# Shaping a nanobody against a molybdenum cofactor cytidylyltransferase

A phenylalanine sits on a helix of the molybdenum cofactor cytidylyltransferase from Algoriphagus, in a largely hydrophobic patch that also holds a proline, a leucine and a tyrosine. Our starting binder, a 126-residue nanobody, lays its CDR3 loop against this patch, while CDR2 meets a charged helix nearby.

Target sequence: MKTGVLILAAGSSSRLGKPKQLLKFGEETLLSKTIKSAQEAILGPVLVVLGSQSDLIKSTLKIDGVKWIVNQNWESGMASSLQVGLKFLEENYDPDQVLVLLSDQPFVSTELIHQLMTKKENSANGIAACSYSDTIGVPAIIEKKYFSELLNLKGDQGAKKVIKHHLDDLVQIPFENGKIDIDTQADWENLQYL

Starting nanobody: QVQLQESGGGLVAAGGSLRLSCAASGNVRRINVGGWYRQAPGKERELVASITSSGSTYYADSVKGRFTISRDNAKNTVYLAMASLKPEDTAVYYCAAQAGPSDEDSDDDTFGGDYWGQGTQVTVSS

Computed backbone of the complex, before any changes:
Amino acid sequence: MKTGVLILAAGSSSRLGKPKQLLKFGEETLLSKTIKSAQEAILGPVLVVLGSQSDLIKSTLKIDGVKWIVNQNWESGMASSLQVGLKFLEENYDPDQVLVLLSDQPFVSTELIHQLMTKKENSANGIAACSYSDTIGVPAIIEKKYFSELLNLKGDQGAKKVIKHHLDDLVQIPFENGKIDIDTQADWENLQYL
Amino acid sequence: QVQLQESGGGLVAAGGSLRLSCAASGNVRRINVGGWYRQAPGKERELVASITSSGSTYYADSVKGRFTISRDNAKNTVYLAMASLKPEDTAVYYCAAQAGPSDEDSDDDTFGGDYWGQGTQVTVSS
């Protein structure tokens, strides 16, 4: 089954004062860590959707083996970024499924992504997703049969809405650390004690 | 078109070593990501090790400290050095790669392709 990776990284850094995607977590940035984990775990192409400060992010990271695109309408919300990326993958790769990742989840790992792939492959389900904080969401693998629903999302809606509409076709992976994201300098400093 | 050719499999006693090779040939500029997967009888295929173009590596927990993945970019080849082999390592090993075409043969292909080898048997006797 052909898998394309879609990393949503279009959000602004208004809370942190600099591009959130470039915040250091150890020797890596949040975004570079996510890209590396995807590349290690997934054979298919990795596509990153940027918005705010795209030139700075691209020039700073200079990562090989990744396709960068810019959502000029990133202020319209999450749905527009997902849709720009999904359309690009459909036109240039024609995947059977998409892995959706965010750029602000520091504990997403190569092993977690591999577990998602394996769990889905061992099931007949069209969706594999992570469960955390009494919710279900990204990272998630969504089969092509649901792409039209992703393309009909509006505003700030994300893959979570489609996942929740198809619980009967869902396999879950526990990921309690998925509730942690980096939004502030304090969030980053608190992770230093873990 | 890119083809992956595996070599180096075979029968080895427990505690022994083997080195697998995976050479990419055809219209290939470079291997963006190379990896080794294995499938034991009656089990699902699993990722054993991978290496990115930047040299970042991943290993499954079951092989850490015993297996080493490496690459030779000049030869478009990925290697898996397997040491301290156990009967549990018995499987068909598949090379896999994401690879792009050469610049001269590139159209508007934005991603390159995903490729798999035919598999090579590794058998570890007790």

Numbering runs sequentially along each chain, without an antibody scheme. Every structure and every shift in binding here is a prediction, and none has been measured. Each variant is built on the best design so far, the current lead, and compared with it.

## 1. Is F111N predicted to bind more strongly or more weakly than the starting design?

Far more weakly. The binder's Phe111, in CDR3, nestles among the target's Pro45, Lys67, Phe88, Leu89, Asn92 and Tyr93. With asparagine there, no reliable pose emerges. A small polar amide probably cannot replace a broad ring on such a greasy surface.

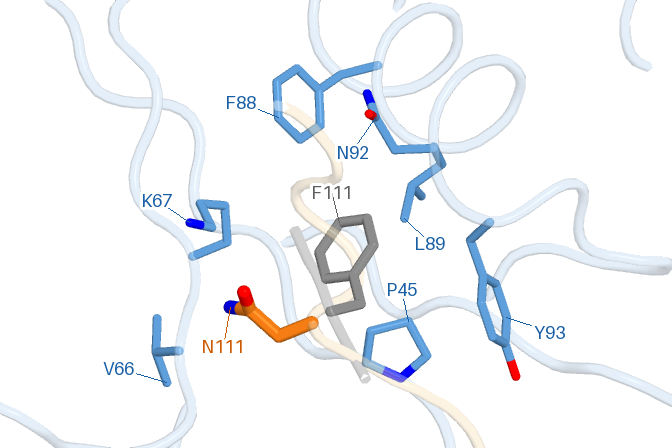
F111N laid onto the earlier pose near Pro45, Phe88 and Tyr93, with the old side chain gray, the new one orange and target residues blue. Each close-up shows one of several predicted models, with close polar atoms joined by dashes; only those that persist from model to model count as bonds in the text.

## 2. What is the computed verdict on A96S: tighter, looser or the same?

Much looser. Ala96, at the base of the binder's CDR3, rests against the target's Leu43, and the serine variant cannot be placed with confidence. A hydroxyl may be unwelcome in this nonpolar spot, though one small contact hardly explains so large a drop.

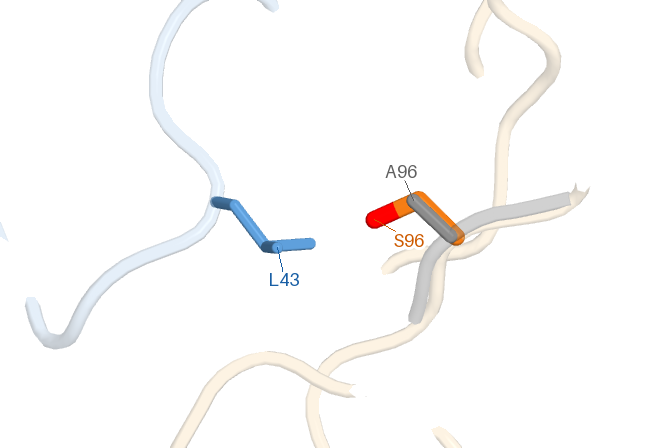
A96S laid onto the earlier pose beside the target's Leu43.

## 3. Does Y115K strengthen or weaken the modelled complex?

It weakens it sharply. The binder's Tyr115, at the end of CDR3, has no lasting contact with the target, yet lysine leaves the binding pose uncertain. The contacts offer no explanation.

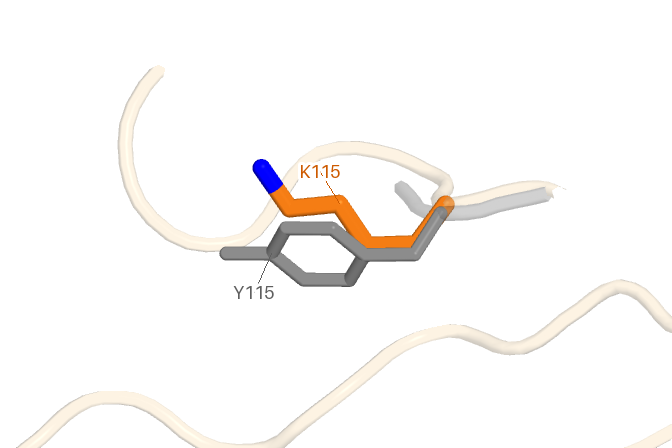
Y115K laid onto the earlier pose, with no target residue near enough to draw.

## 4. Do S50R and Y58F together make a stronger or weaker predicted binder?

A far weaker one, with no dependable pose. In the binder's CDR2, Ser50 hydrogen-bonds to the backbone of the target's Glu40, while Tyr58 leans on target Glu40 and Thr110 and hydrogen-bonds to Glu111. Arginine may be too long for the first position, and phenylalanine lacks the second's hydroxyl. Either could be responsible.

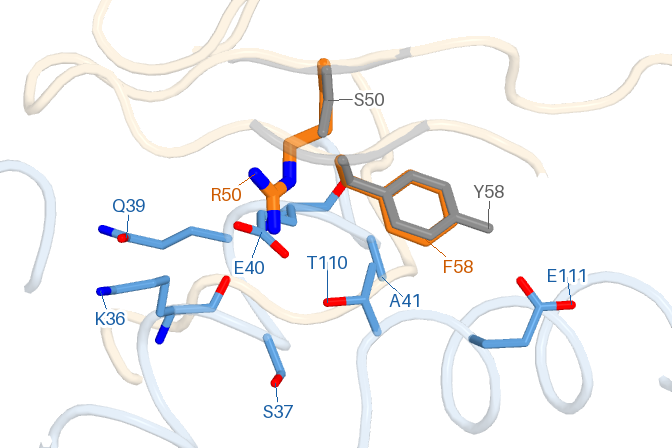
S50R and Y58F laid onto the earlier pose near the target's Glu40, Thr110 and Glu111.

## 5. Is binding with Y115R expected to be tighter, looser or the same?

Much looser. Like lysine, arginine in place of the binder's Tyr115 gives no trustworthy pose. Since the tyrosine makes no steady target contact, its ring may instead support CDR3, or a positive charge here may disturb the loop.

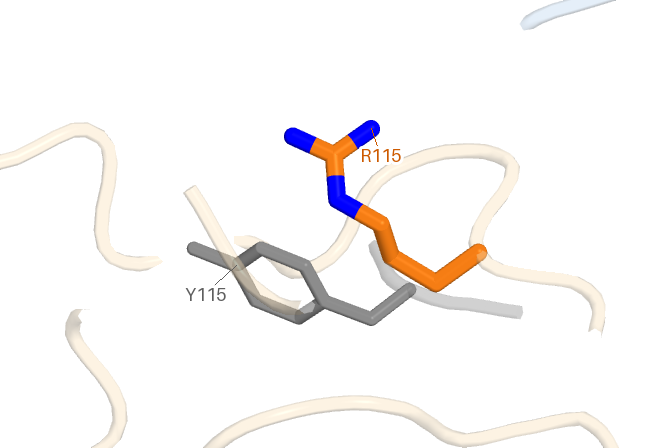
Y115R, with no target residue close enough to appear.

## 6. Does T110V strengthen or weaken the predicted complex?

It strengthens it greatly, and this variant becomes the current lead. The binder's Thr110, in CDR3, touches the target's Lys67, whereas valine settles against Pro45, Gly65 and Val66. Trading a hydroxyl for a methyl keeps the branched shape and probably suits this mostly nonpolar surface better.

Other contacts move too. The binder's Asn32 gains a hydrogen bond to the backbone of target Gly65, and its Val33 switches from target Gln39 to Ile42. Binder Glu44 and Ala96 let go of target Asn122 and Leu43, respectively.

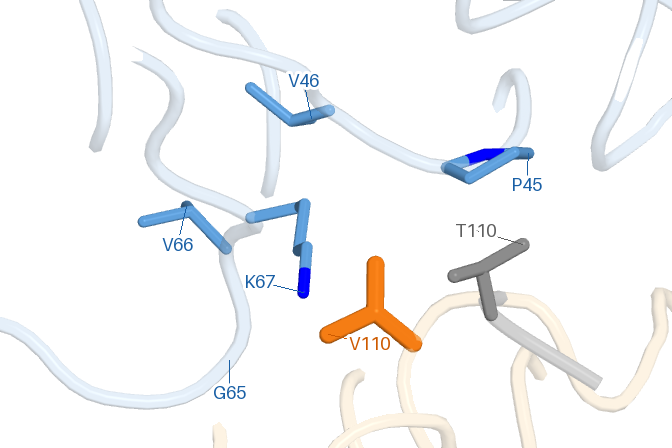
T110V, with the old binder laid onto the new pose, beside the target's Pro45, Gly65, Val66 and Lys67.

## 7. Is D107L modelled as a stronger or weaker binder than the current lead?

Far weaker. The binder's Asp107, in an acidic stretch of CDR3, only grazes the target's Lys67, and the leucine variant has no convincing pose. Losing a negative charge near that lysine might matter, but so faint a contact says little.

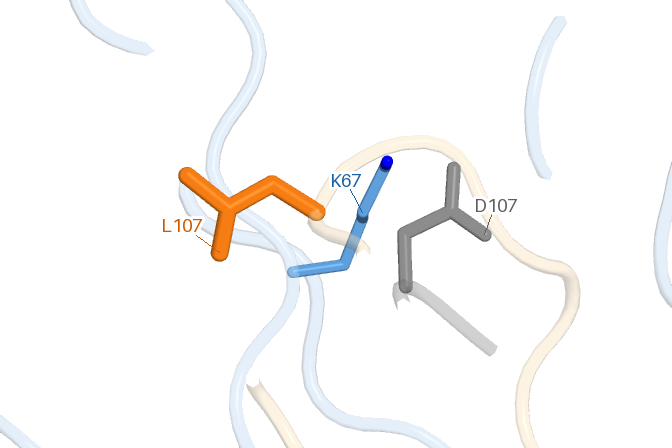
D107L near the target's Lys67.

## 8. Tighter, looser or the same: what is predicted for R30H with N32D?

Much looser, and the binder's placement becomes unclear. In CDR1, Arg30 forms a salt bridge with the target's Asp64, and Asn32 hydrogen-bonds to the backbone of Gly65. Histidine is shorter than arginine and mostly neutral, while aspartate brings negative charge toward an already acidic loop. Both plausibly hurt, but their effects cannot be separated.

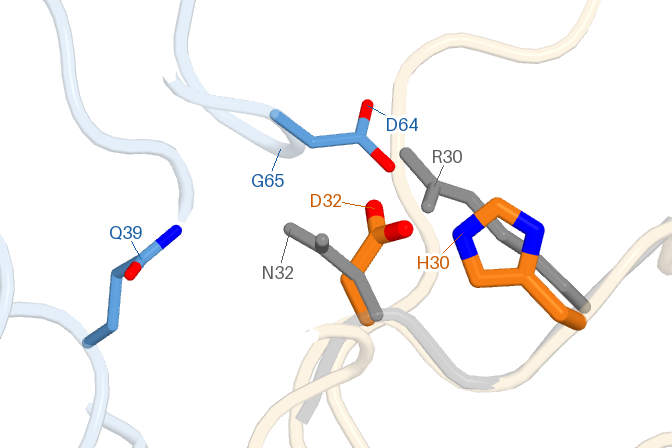
R30H and N32D laid onto the earlier pose near the target's Asp64 and Gly65.

## 9. Does T52Y strengthen or weaken the computed complex?

It weakens it severely. The binder's Thr52, in CDR2, brushes the target's Gln39 and Glu40. Tyrosine yields no reliable pose, perhaps because its ring needs more room than this helix leaves.

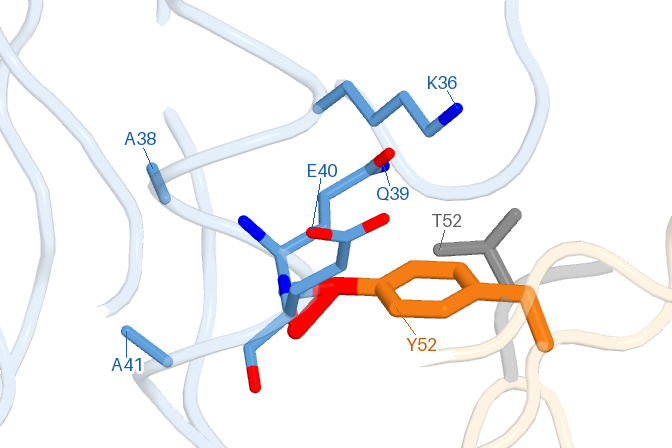
T52Y beside the target's Gln39 and Glu40.

## 10. Is Q98L expected to bind more strongly or more weakly than the current lead?

Far more weakly. The binder's Gln98, in CDR3, hydrogen-bonds to the backbone of the target's Gly44, and the leucine variant cannot be confidently positioned. Leucine's side chain forms no hydrogen bonds, so it may leave that backbone without a partner.

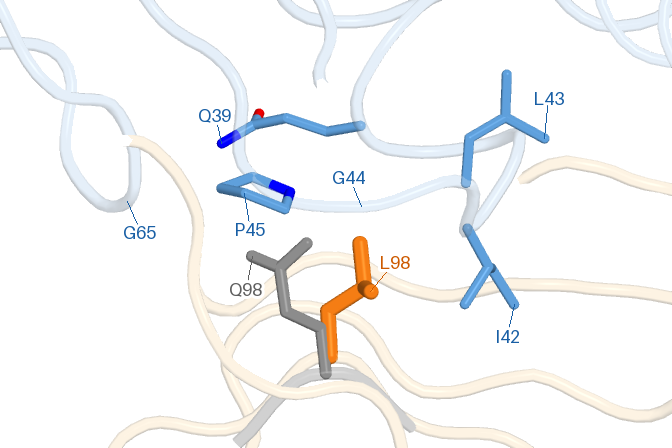
Q98L laid onto the earlier pose near the target's Leu43, Gly44 and Pro45.

## 11. What is the modelled verdict on N32H with S50T: tighter, looser or the same?

Much looser. In the binder's CDR1, His32 still touches the target's Gly65 but lacks asparagine's bond to its backbone. In CDR2, Thr50 still meets target Glu40 and Ile42 but lacks serine's bond to the Glu40 backbone.

Binder Val33 regains target Gln39, and binder Ser56 adds a hydrogen bond to target Lys36. The two lost backbone bonds may outweigh these gains, though neither change is tested alone.

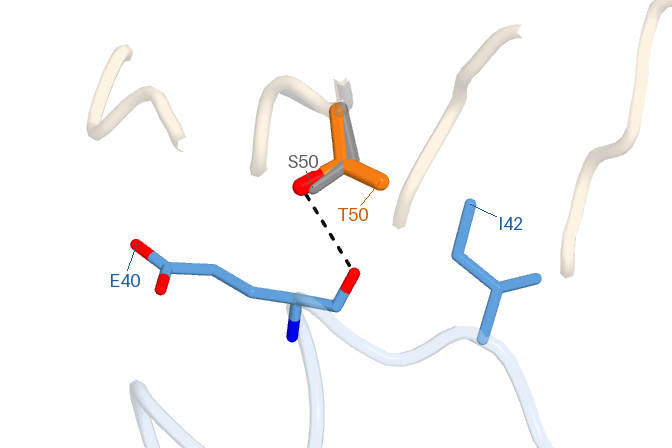
S50T against the target's Glu40 and Ile42.

## 12. Does Q98S strengthen or weaken the predicted complex?

It weakens it, though less than leucine does. The binder's Ser98 hydrogen-bonds to the backbone of target Leu43 instead of Gly44. Binder Glu44, Thr52 and Ala96 pick up contacts, but Asn32 loses target Gly65 and Val33 loses target Ile42. Together, the two variants suggest that this position benefits from both glutamine's polarity and its reach.

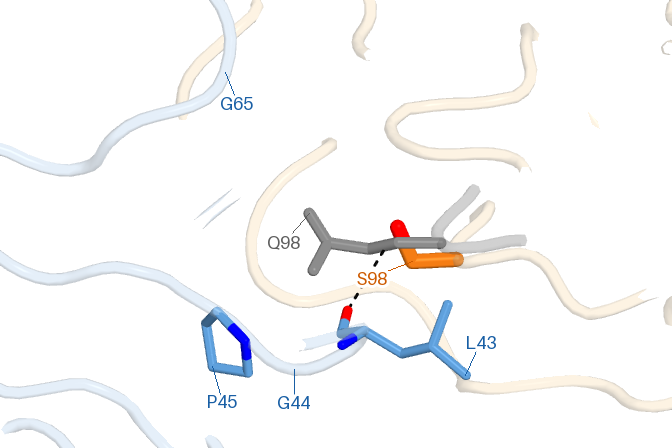
Q98S beside the target's Leu43 and Gly44.

## 13. Is D114N a stronger or weaker predicted binder than the current lead?

Stronger, so it takes over as the current lead, with T110V retained. The binder's Asp114, late in CDR3, hydrogen-bonds to the target's Tyr93. Asparagine bonds instead to the backbone of target Ile42 and Leu43. Its amide can donate hydrogen bonds to backbone carbonyls, which a charged aspartate side chain cannot, and that probably explains the gain.

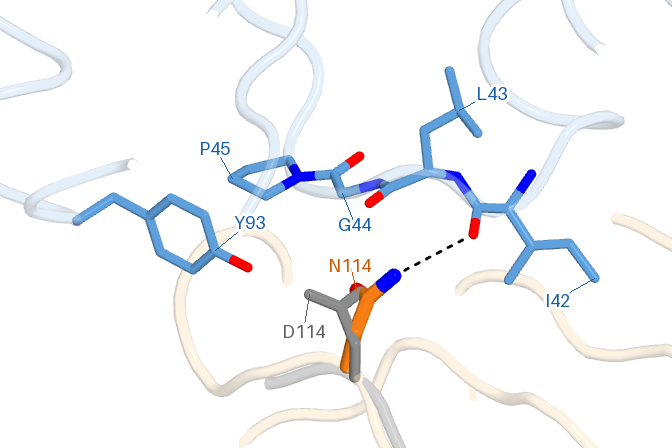
D114N among the target's Ile42, Leu43 and Tyr93.

## 14. Do S53N and A96Y leave computed binding tighter, looser or the same?

Much looser, with no credible pose. The binder's Ser53, in CDR2, hydrogen-bonds to the target's Asp64, and its Ala96 now rests on target Ile42. Asparagine could spoil the bond's geometry, and tyrosine could crowd the base of CDR3. The pairing hides which matters more.

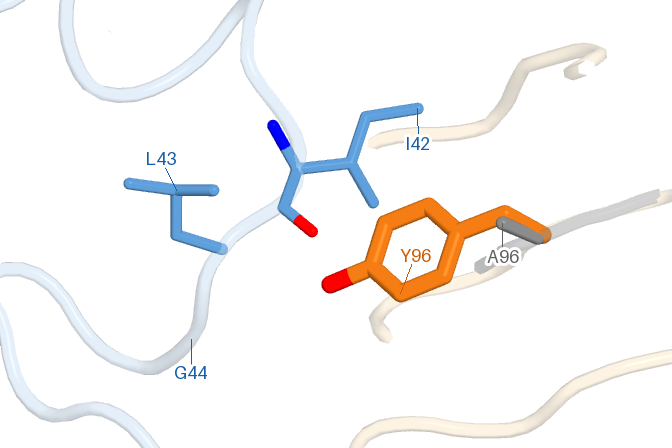
A96Y near the target's Ile42, Leu43 and Gly44.

## 15. Does G34Y strengthen or weaken the modelled complex?

It weakens it considerably. Position 34, in the binder's CDR1, only skims the target's Ile42, whether it holds glycine or tyrosine. Binder Pro101 gains a contact with target Lys67, but Arg30 and Ser53 both lose their bonds to target Asp64, and Ala96 leaves target Ile42. The ring seems to displace neighboring loops while adding little itself.

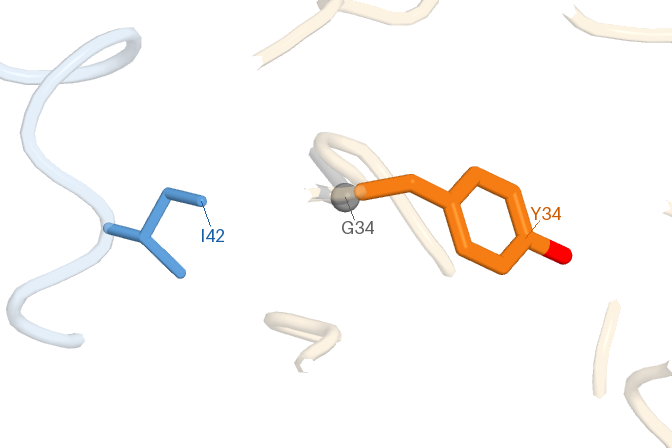
G34Y near the target's Ile42.

## 16. Do F111V and N114W give a stronger or weaker predicted binder?

A far weaker one, in a shifted pose. In CDR3, Val111 keeps the target's Pro45 and Lys67 but no longer reaches Phe88 or Tyr93. Trp114 lies across target Ile42, Gly44 and Pro45 without asparagine's backbone bonds.

The binder's Asn32 and Ser53 also lose hydrogen bonds, and its Tyr37 parts from target His114. The damage cannot be assigned to one change, though it fits the earlier hint that position 111 needs a large ring.

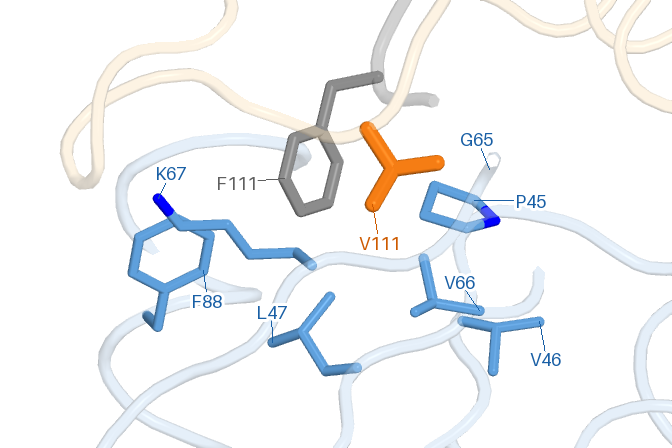
F111V near the target's Pro45, Lys67 and Phe88.

## 17. Is the predicted verdict on T52N tighter, looser or the same?

About the same, and the current lead stays. Where the binder's Thr52 makes only glancing contact, asparagine hydrogen-bonds to the target's Gln39. However, binder Ser56 and Gln98 lose their bonds to target Glu40 and Gly44, and binder Val33 leaves target Ile42. Gains and losses appear to cancel, and a compact polar residue is tolerated where tyrosine is not.

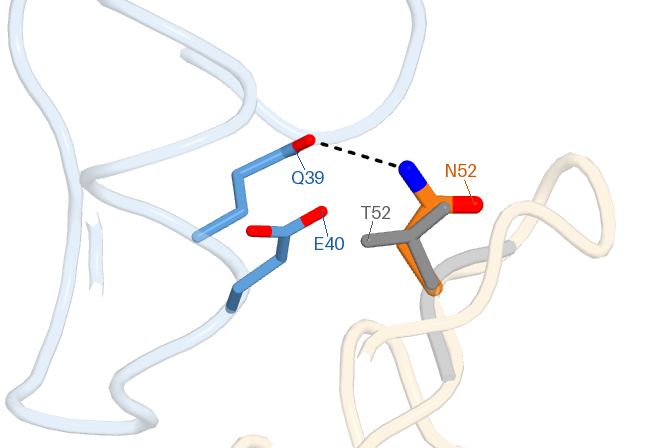
T52N beside the target's Gln39 and Glu40.

## 18. Do V33S and A99I strengthen or weaken the computed complex?

They strengthen it, and both are carried forward. In the binder's CDR1, Val33 leans on the target's Ile42, whereas serine hydrogen-bonds to the backbone of Gln39. Position 99, in CDR3, has no steady target contact as alanine or isoleucine.

Binder Thr52 now sits against target Gln39 and Glu40, and binder Gln98 against target Gly44. Meanwhile, the binder's Asn32 and Ser53 lose hydrogen bonds, and its Ala96 leaves target Ile42. Serine's new bond is the visible candidate for the gain, but isoleucine could help by shaping CDR3.

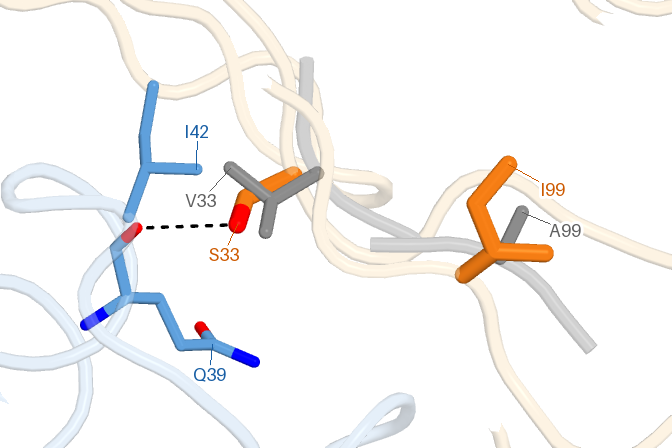
V33S and A99I, with the target's Gln39 and Ile42.

## What this target wants from a binder

The best design overall carries V33S, A99I, T110V and D114N. It is predicted to bind far better than the starting nanobody, with a confidently modelled interface.

Final nanobody: QVQLQESGGGLVAAGGSLRLSCAASGNVRRINSGGWYRQAPGKERELVASITSSGSTYYADSVKGRFTISRDNAKNTVYLAMASLKPEDTAVYYCAAQIGPSDEDSDDDVFGGNYWGQGTQVTVSS

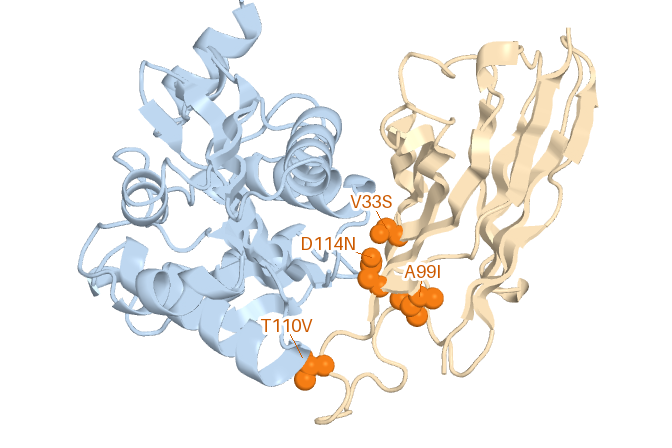
The whole final complex, with the target pale blue, the binder pale orange and the side chains that differ from the start as orange spheres.

The predictions favor a hydrophobic pair in CDR3. The binder's Phe111 covers the patch around target Pro45, Phe88 and Tyr93, and its Val110 ends up against target Lys67, Phe88 and Asn92.

Along the target's backbone from Gln39 to Gly44, they favor neutral polar side chains: asparagine at binder position 114, glutamine at 98 and, less certainly, serine at 33 and 50.

Around the edges, the binder's Arg30 pairs with target Asp64, and its Ser56 and Tyr58 hold target Glu40. The framework joins in, with binder Tyr37 and Leu47 on target His114, Glu44 on target Asn122, and Arg45 paired with target Glu121, though no variant tests these framework residues.

The predictions argue against shrinking the binder's Phe111, putting large rings at 34 or 52, or replacing Ala96 or Asp107 casually. They also disfavor a basic residue in place of Tyr115, a reminder that a position can matter without steadily touching the target.